Point mutations in a minibinder against a bacterial DUF3598 domain-containing protein

The target was a bacterial DUF3598 domain-containing protein.

Target sequence: MKERESAPTQNWNSFWNFHLGAWSGKWSRYQPTGELSETFLSCRSFSADPHKKCINQLNQYLYDDGQNVKKEWNYSFLEHCKEDGFMHPASDYMRGLAFKNGAAAWLVPQLILNQYFPMELFLANKNVRLSVGMLYGLNGALERIACIREQRNNLVQSTWSDDVQMIPSWDIGNNWRGITNTIDATLNRSRVAGTFEMTSQPGDNEYFFPDNIILRCPERLSFNKPFAISSIWLESNNQLRTIMASYGADSSLIDVRLQHLSR

Starting 75-residue binder: SDDDEEEKAELLRMMLSLFWLMRFSGFSGFDLGVDPEEKFEEMEEVLERMREAGFDEELLEEFREIIEELREKYA

Predicted complex (target, then binder):
């Protein structure tokens, strides 16, 4: 019997097996200074045929001024499942790389001079999902960041706090051990035991969001310099989840690493 | 000169990336709080710099048509 999934098919299925359904959340947008710009409520819904080859996405936003916005897209496996990640139907520029448990990255595989560089990093556990988004501008400077806290619509109790202001820095602590999962730029996967690997570099910004969510990212991207962008979630006193996208000196994606650690 | 050719390449990349951002409004650009009017102003500024740098008038008109199309769709 020949049942081996191709790497692109595994990547596609990893995302949709987890993220299908409806997710309600709160978006918080910030300036690079950390100042809150706005918040709004959202519902992001994905529905699919039984074989997950055709996906409909409906996003609904309710802004603070009462404005209601709808966005809708259709994915097809034939058109959007690519050798280096899956596409959003509205963008041929970005690729999605997905882990089985809901962690994922929407990113640009190559930093190109004088082009916008967007990224969204997801961390999740079962019915709860967060993401952090950032946009680097045409000159490589960080322009915007966002933190999105979501849960499946069928949950009765709110999982996330109502806080939206960034909080003071706090210490992640020591003695974290667990599993590192890696997806490289050609969708090769590996899994090894490890300890906490996410380190800040000189010149990185650190943003501390409510609910113990951290974003670490450079203040500015440089074309010929390695860099990494990471998010960290202290889910509980003894559960730490991290995701990091790393780029090499040639401005190309090296890999995305996901850690699930305990102490 | 090399500086003039480099400037033209940079301006072209900037304009094309602005077009991309506006078309990708539902995921990255717009959802991250990108103000459409602010970006249309940037497009007009880049277009004027392209004119000053000596881009062909026919190409400049093509870019203007694209900007108007995007403005009608996303403004």
């Amino acid at each position: 019997m020949k049942e081996r999934e191709s790497a692109p098919t595994q990547n596609w299925n990893s995302f949709w097996n987890f993220h299908l359904g409806a997710w309600s959340g709160k978006w918080s947008r910030y300036q690079p200074t950390g100042e809150l710009s706005e918040t709004f409520l959202s519902c992001r819904s994905f529905s699919a045929d039984p074989h997950k080859k055709c996906i409909n996405q409906l996003n609904q936003y309710l802004y603070d001024d009462g404005q209601n916005v709808k966005k809708e897209w259709n994915y097809s496996f034939l058109e959007h499942c690519k050798e280096d990640g899956f596409m959003h139907p509205a963008s041929d520029y970005m690729r999605g790389l997905a882990f089985k448990n809901g962690a994922a990255a929407w990113l640009v595989p190559q930093l190109i001079l004088n082009q916008y560089f967007p990224m969204e990093l997801f961390l999740a556990n079962k019915n709860v999902r967060l993401s952090v988004g950032m946009l680097y501008g045409l000159n490589g400077a960080l322009e915007r960041i966002a933190c999105i806290r979501e849960q499946r619509n069928n949950l009765v109790q709110s999982t996330w706090s109502d806080d939206v202001q960034m909080i003071p820095s706090w210490d992640i602590g020591n003695n974290w051990r667990g599993i590192t999962n890696t997806i490289d730029a050609t969708l090769n996967r590996s899994r090894v035991a490890g300890t906490f690997e996410m380190t800040s570099q000189p010149g990185d910004n650190e943003y501390f969001f409510p609910d113990n969510i951290i974003l670490r990212c450079p203040e500015r991207l440089s074309f010929n310099k390695p860099f990494a962008i990471s998010s960290i979630w202290l889910e509980s006193n003894n559960q730490l989840r991290t995701i990091m996208a790393s780029y090499g000196a040639d401005s190309s994606l090296i890999d995305v690493r996901l850690q699930h650690l305990s102490r | 000169s090399d500086d003039d050719e480099e400037e033209k390449a940079e301006l072209l990349r900037m304009m094309l990336s602005l077009f991309w951002l506006m078309r990708f409004s539902g995921f990255s650009g717009f959802d991250l709080g990108v103000d459409p009017e602010e970006k249309f102003e940037e497009m007009e500024e880049v277009l004027e710099r392209m004119r000053e740098a000596g881009f062909d008038e026919e190409l400049l008109e093509e870019f203007r048509e694209i900007i108007e199309e995007l403005r009608e769709k996303y403004a």

All structures and binding outcomes are computational predictions, not measurements.

In round 1, R13K greatly decreased the binder's predicted affinity. R13, in the first helix, had hydrogen-bonded to the backbone of target L113, whereas the lysine variant could not be placed reliably on the target. Both residues are positive, so arginine's reach and multiple hydrogen-bond donors may have mattered more than its charge. The starting design remained the template, the best design so far.

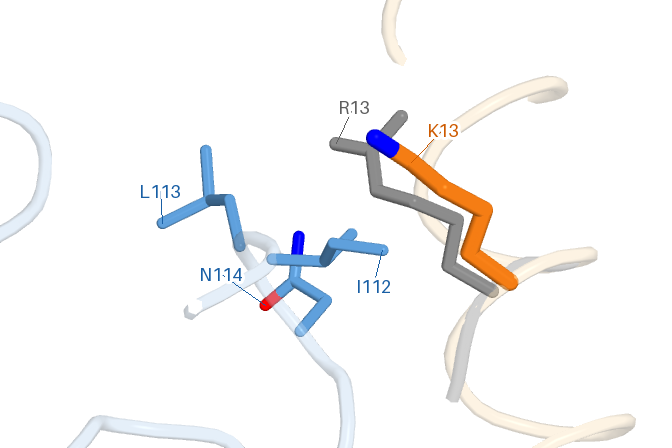
R13K near target I112, L113 and N114, with the old side chain in gray, the new one in orange and target residues in blue. These views use one predicted model apiece and draw its polar contacts as dashes; the description keeps to bonds found in a majority of the models.

For R13P with F27L, in round 2, the model expected binding to fall. P13 lost the hydrogen bond to target L113, and proline tends to disrupt helices. L27 only grazed target W73, much as F27 had. Binder F30 gained packing against target P118 and M119, but binder G33 lost its backbone bond to target R144. The two mutations' effects could not be separated, and neither was kept.

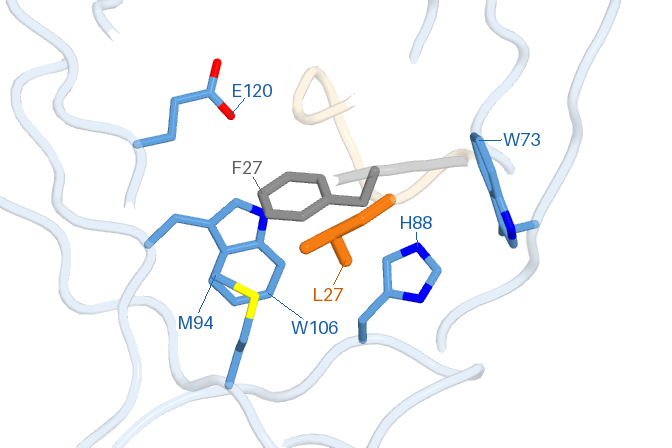
F27L near target W73, H88, M94, W106 and E120.

Round 3 tested E10D, giving a binder predicted to be about equivalent. The shorter acid, in the first helix, still lay against target N114 and added a hydrogen bond to it, while binder R13 gained contact with target I112 and Q115. These additions brought no clear benefit, and E10 stayed.

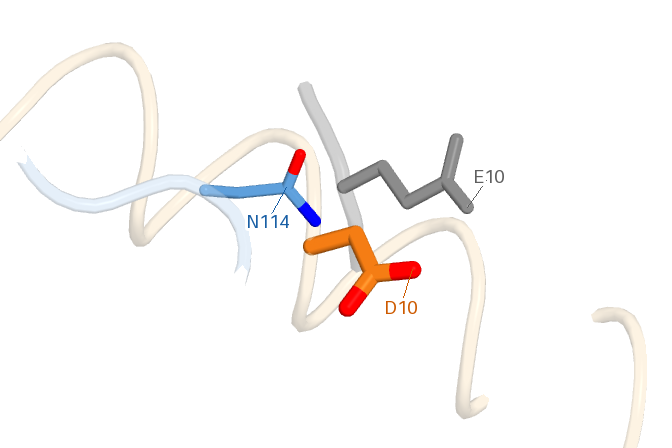
E10D beside target N114.

Round 4 examined V34N, and the result was a predicted loss relative to the template. V34, in the loop after the first helix, had lightly contacted target L135 and R144; asparagine made no lasting contact. The binder shifted, gaining some contacts but losing those of its W20, L32 and G33 with target Y116, L135 and R144, respectively. Valine, which was retained, may have helped position the loop.

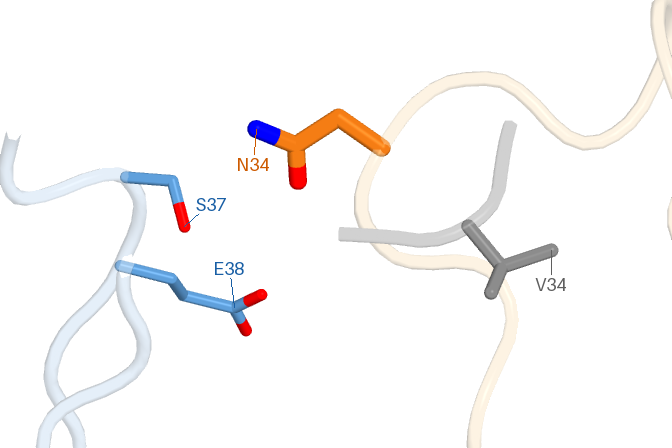
V34N with target S37 and E38, the old binder superimposed on the new pose.

In round 5, F27W was computed to be roughly neutral. Phenylalanine, late in the first helix, had only brushed target W73 and H88. Tryptophan rested against target A90 and bonded through its backbone to W73. The larger ring apparently fitted without adding much, and was not adopted.

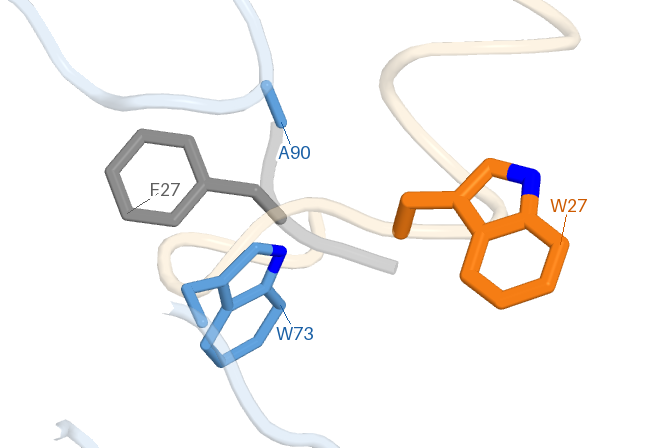
F27W with target W73 and A90, the old binder superimposed on the new pose.

In round 6, W20L sharply lowered predicted affinity. W20, in the first helix, had hydrogen-bonded to target S91 and nestled against Y93, M94, Y116 and P118. With leucine, no dependable binding pose emerged. Leucine offers neither the indole's broad face nor its hydrogen-bond donor, which probably explained the loss. W20 stayed.

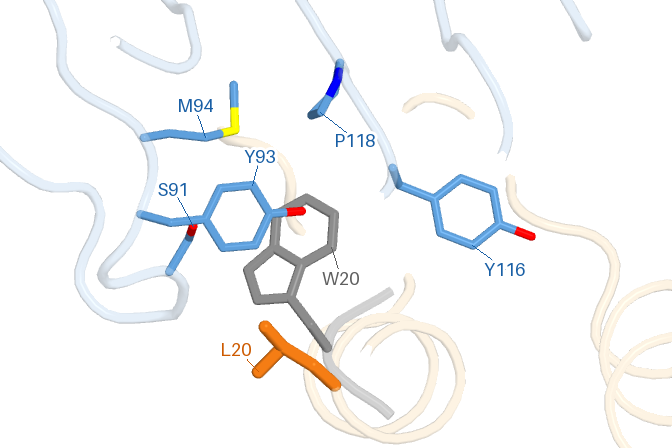
W20L among target S91, Y93, M94, Y116 and P118.

For G33W, in round 7, binding was expected to weaken. Tryptophan preserved this loop position's backbone bond to target R144 and added packing against R29, G133, M134, R144 and A146, while binder W20 traded packing on target Y116 for S91. The contacts did not explain the decline, although the loop may have needed glycine's backbone freedom. The mutation was dropped.

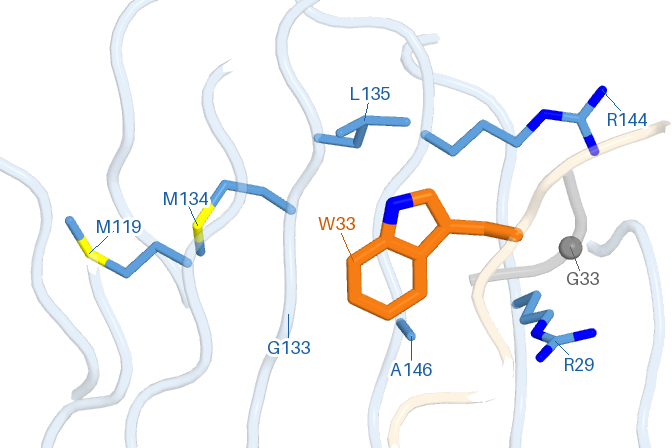
G33W among target R29, M119, G133, M134, L135, R144 and A146.

Round 8 tested E10W, yielding a binder predicted to be impaired. Glutamate had rested against target N114, but the tryptophan variant's placement was uncertain. Since aspartate had been tolerated, this polar site may have been unsuited to a bulky aromatic ring. The template was unchanged.

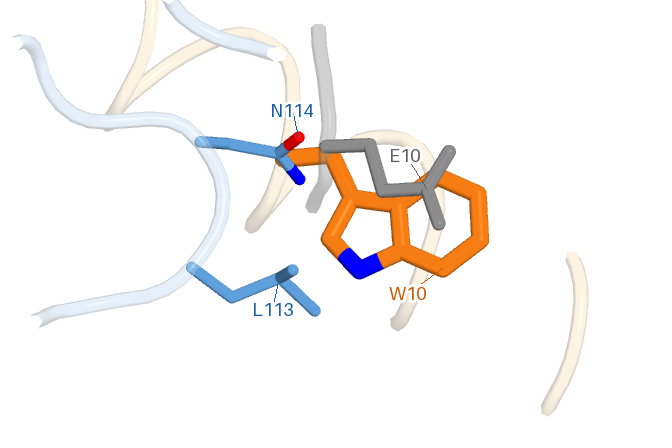
E10W near target L113 and N114.

Round 9 examined L21V and found approximate parity with the template in predicted binding. L21, in the first helix, had contacted target Y116 and L135; the shorter valine reached only Y116. Binder F24 lost packing against target M94, while binder S28 gained it against W106. A smaller hydrophobic residue thus seemed acceptable, but L21 was retained.

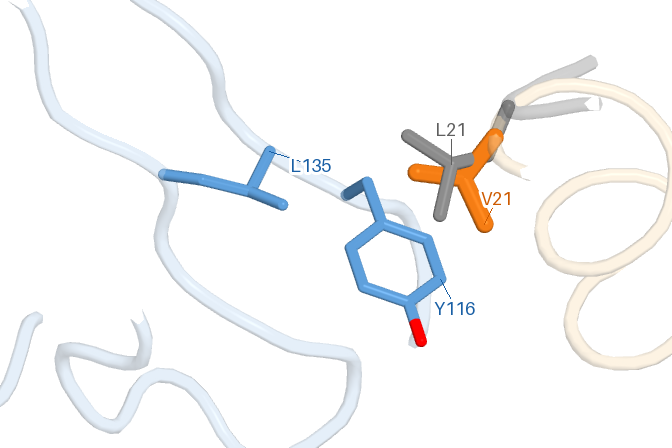
L21V beside target Y116 and L135.

In round 10, S25K with S28D was modelled as about neutral. Both lay near the end of the first helix. K25, like serine, scarcely met the target. D28 formed a salt bridge with target R44 and a hydrogen bond with Q57, where serine had made no stable contact. The cost of removing water from charged groups may have offset these bonds. Neither mutation was carried forward.

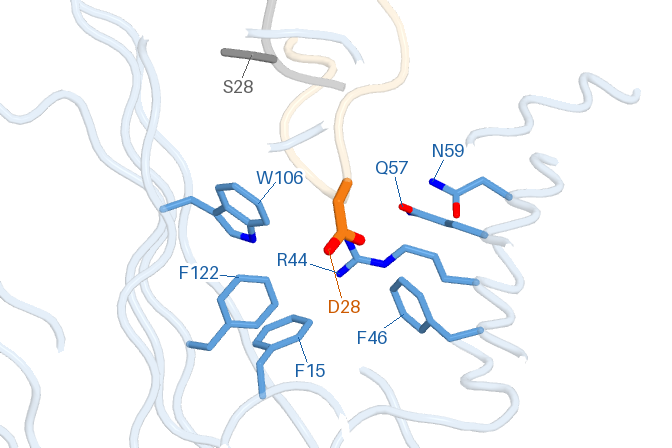
S28D with target F15, R44, F46, Q57, N59, W106 and F122, the old binder superimposed on the new pose.

In round 11, S17Y with D31S greatly reduced predicted affinity. S17, in the first helix, had sat against target Q115 and hydrogen-bonded to the backbone of Y116. D31, in the loop, had contacted target Y61 and bonded through its backbone to R29. The variant had no trustworthy pose. Tyrosine may have crowded the close approach that serine allowed, but neither mutation was tested alone, and both were discarded.

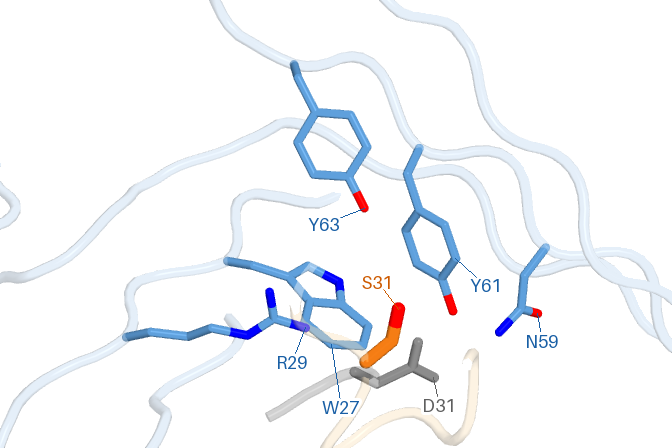
D31S near target W27, R29, N59, Y61 and Y63.

For F30V, in round 12, the model expected binding to hold roughly steady. F30, in the loop, had no consistent target contact, whereas valine lay against target E120. The ring seemed dispensable in this template, but valine offered no clear advantage and was not kept.

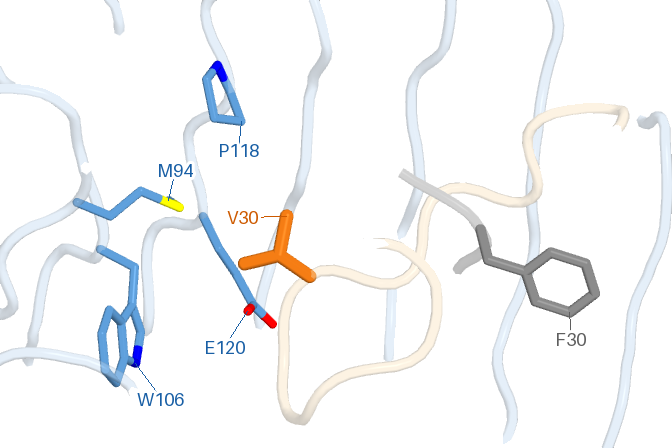
F30V with target M94, W106, P118 and E120, the old binder superimposed on the new pose.

Round 13 tested D31A, giving a greatly improved binder by prediction. Alanine kept the backbone bond to target R29 and packed against W27 and I148 instead of Y61. Binder F30 gained contact with target P118, and binder L32 with I145, while binder W20 exchanged target Y116 for S91. Replacing a carboxylate with a methyl group probably let the loop settle against nonpolar side chains without burying a charge. This variant became the template.

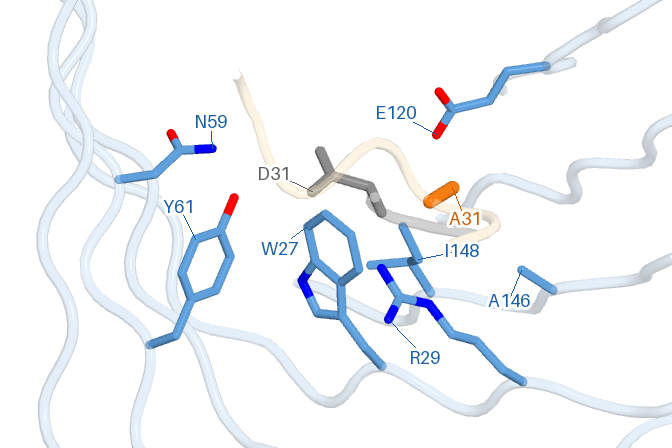
D31A among target W27, R29, N59, Y61, E120, A146 and I148.

Round 14 examined L21F, and the result was a large predicted loss. Leucine had fitted against target Y116 and L135, whereas phenylalanine left the binder without a convincing pose. Given the tolerance for valine in the earlier template, the space probably could not accommodate a rigid ring. L21 stayed.

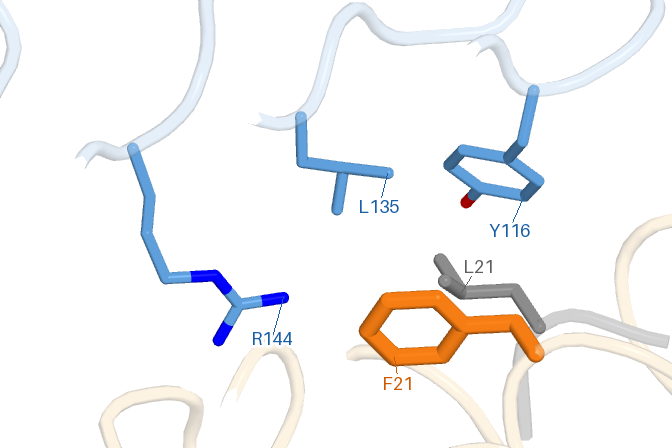
L21F near target Y116, L135 and R144.

In round 15, R13H was computed to be a large loss. Histidine only skimmed target I112 through Q115 and lacked arginine's hydrogen bond to the L113 backbone. Together with the lysine and proline variants, this suggested that the site depended on arginine's length and bonding geometry. R13 was retained.

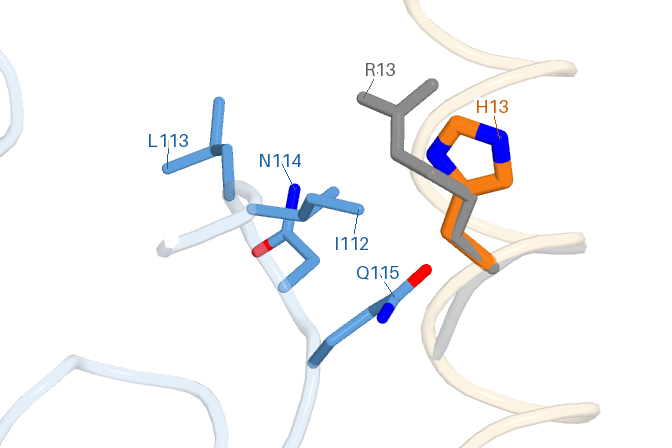
R13H beside target I112, L113, N114 and Q115.

In round 16, L32F increased predicted affinity. In the template, this loop leucine had contacted target G133 through L135 and R144 through A146. Phenylalanine kept M134, L135 and R144 and reached P118, which binder F30 ceased to contact. Its flat ring may have fitted this largely nonpolar surface better, despite touching fewer residues. L32F joined D31A in the template.

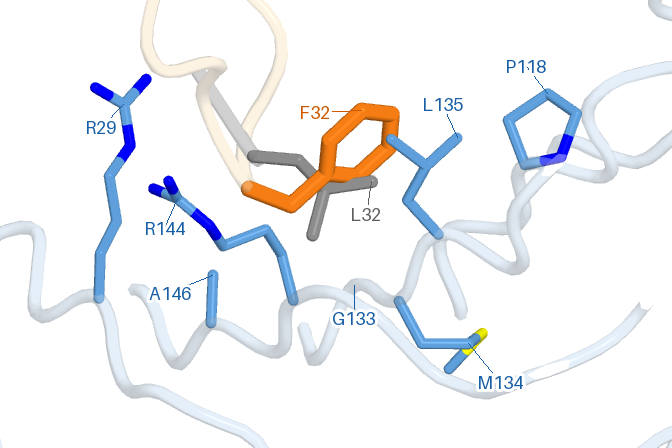
L32F among target R29, P118, G133, M134, L135, R144 and A146.

For S25V with K73M, in round 17, the model expected binding to rise. Neither position, in the first and third helices respectively, contacted the target consistently before or after. Binder F32 and G33 gained backbone bonds to target R144, and binder F30 gained contact with E120. Meanwhile, binder A31 lost contact with target I148, and binder E38 lost a salt bridge to target R144. The effect was presumably indirect and could not be assigned to either mutation. Both were kept.

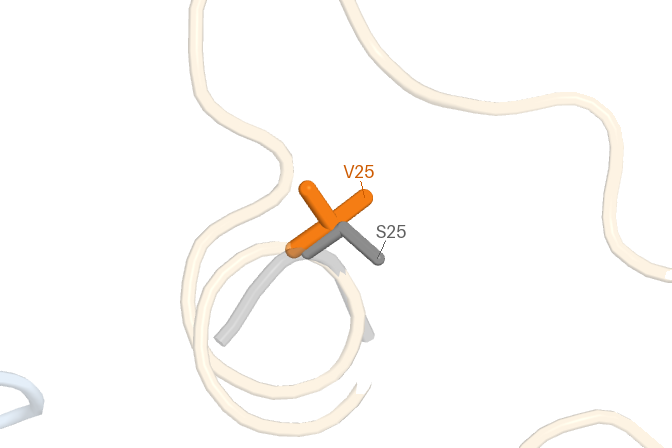
S25V, with no target residue close enough to be drawn.

The best design combined S25V, D31A, L32F and K73M. It had a confidently modelled interface and was predicted to bind far better than the starting design.

Final binder: SDDDEEEKAELLRMMLSLFWLMRFVGFSGFAFGVDPEEKFEEMEEVLERMREAGFDEELLEEFREIIEELREMYA

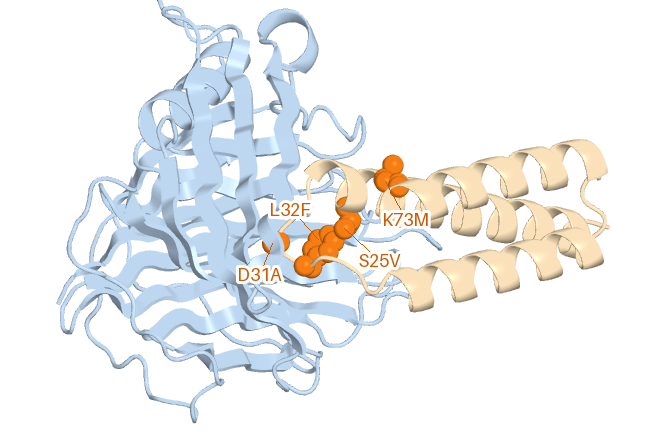
The final complex, with the target in pale blue, the binder in pale orange and side chains differing from the start as orange spheres.

Overall, the predictions favored an interface carried by the binder's first helix and following loop. The helix was best served by arginine at 13 for the target L113 backbone, tryptophan at 20 for target S91, Y93, M94 and P118, and an aliphatic residue at 21 beside target Y116. Either acid suited position 10, and serine at 17 bonded to the target Y116 backbone. Binder M14, L18 and F24 added hydrophobic packing, and K39 and E42 in the second helix bonded to target Y116, though these five were never varied.

In the loop, the predictions favored small, nonpolar alanine at 31, phenylalanine at 32 against target P118, M134 and L135, glycine at 33 and valine at 34, with backbone bonds to target R29 and R144. They disfavored the replacements tried for R13 and W20, large rings at 10, 21 and 33, asparagine at 34 and possibly tyrosine at 17. Added contacts alone, as at 27, 28 and 33, did not ensure better predicted binding.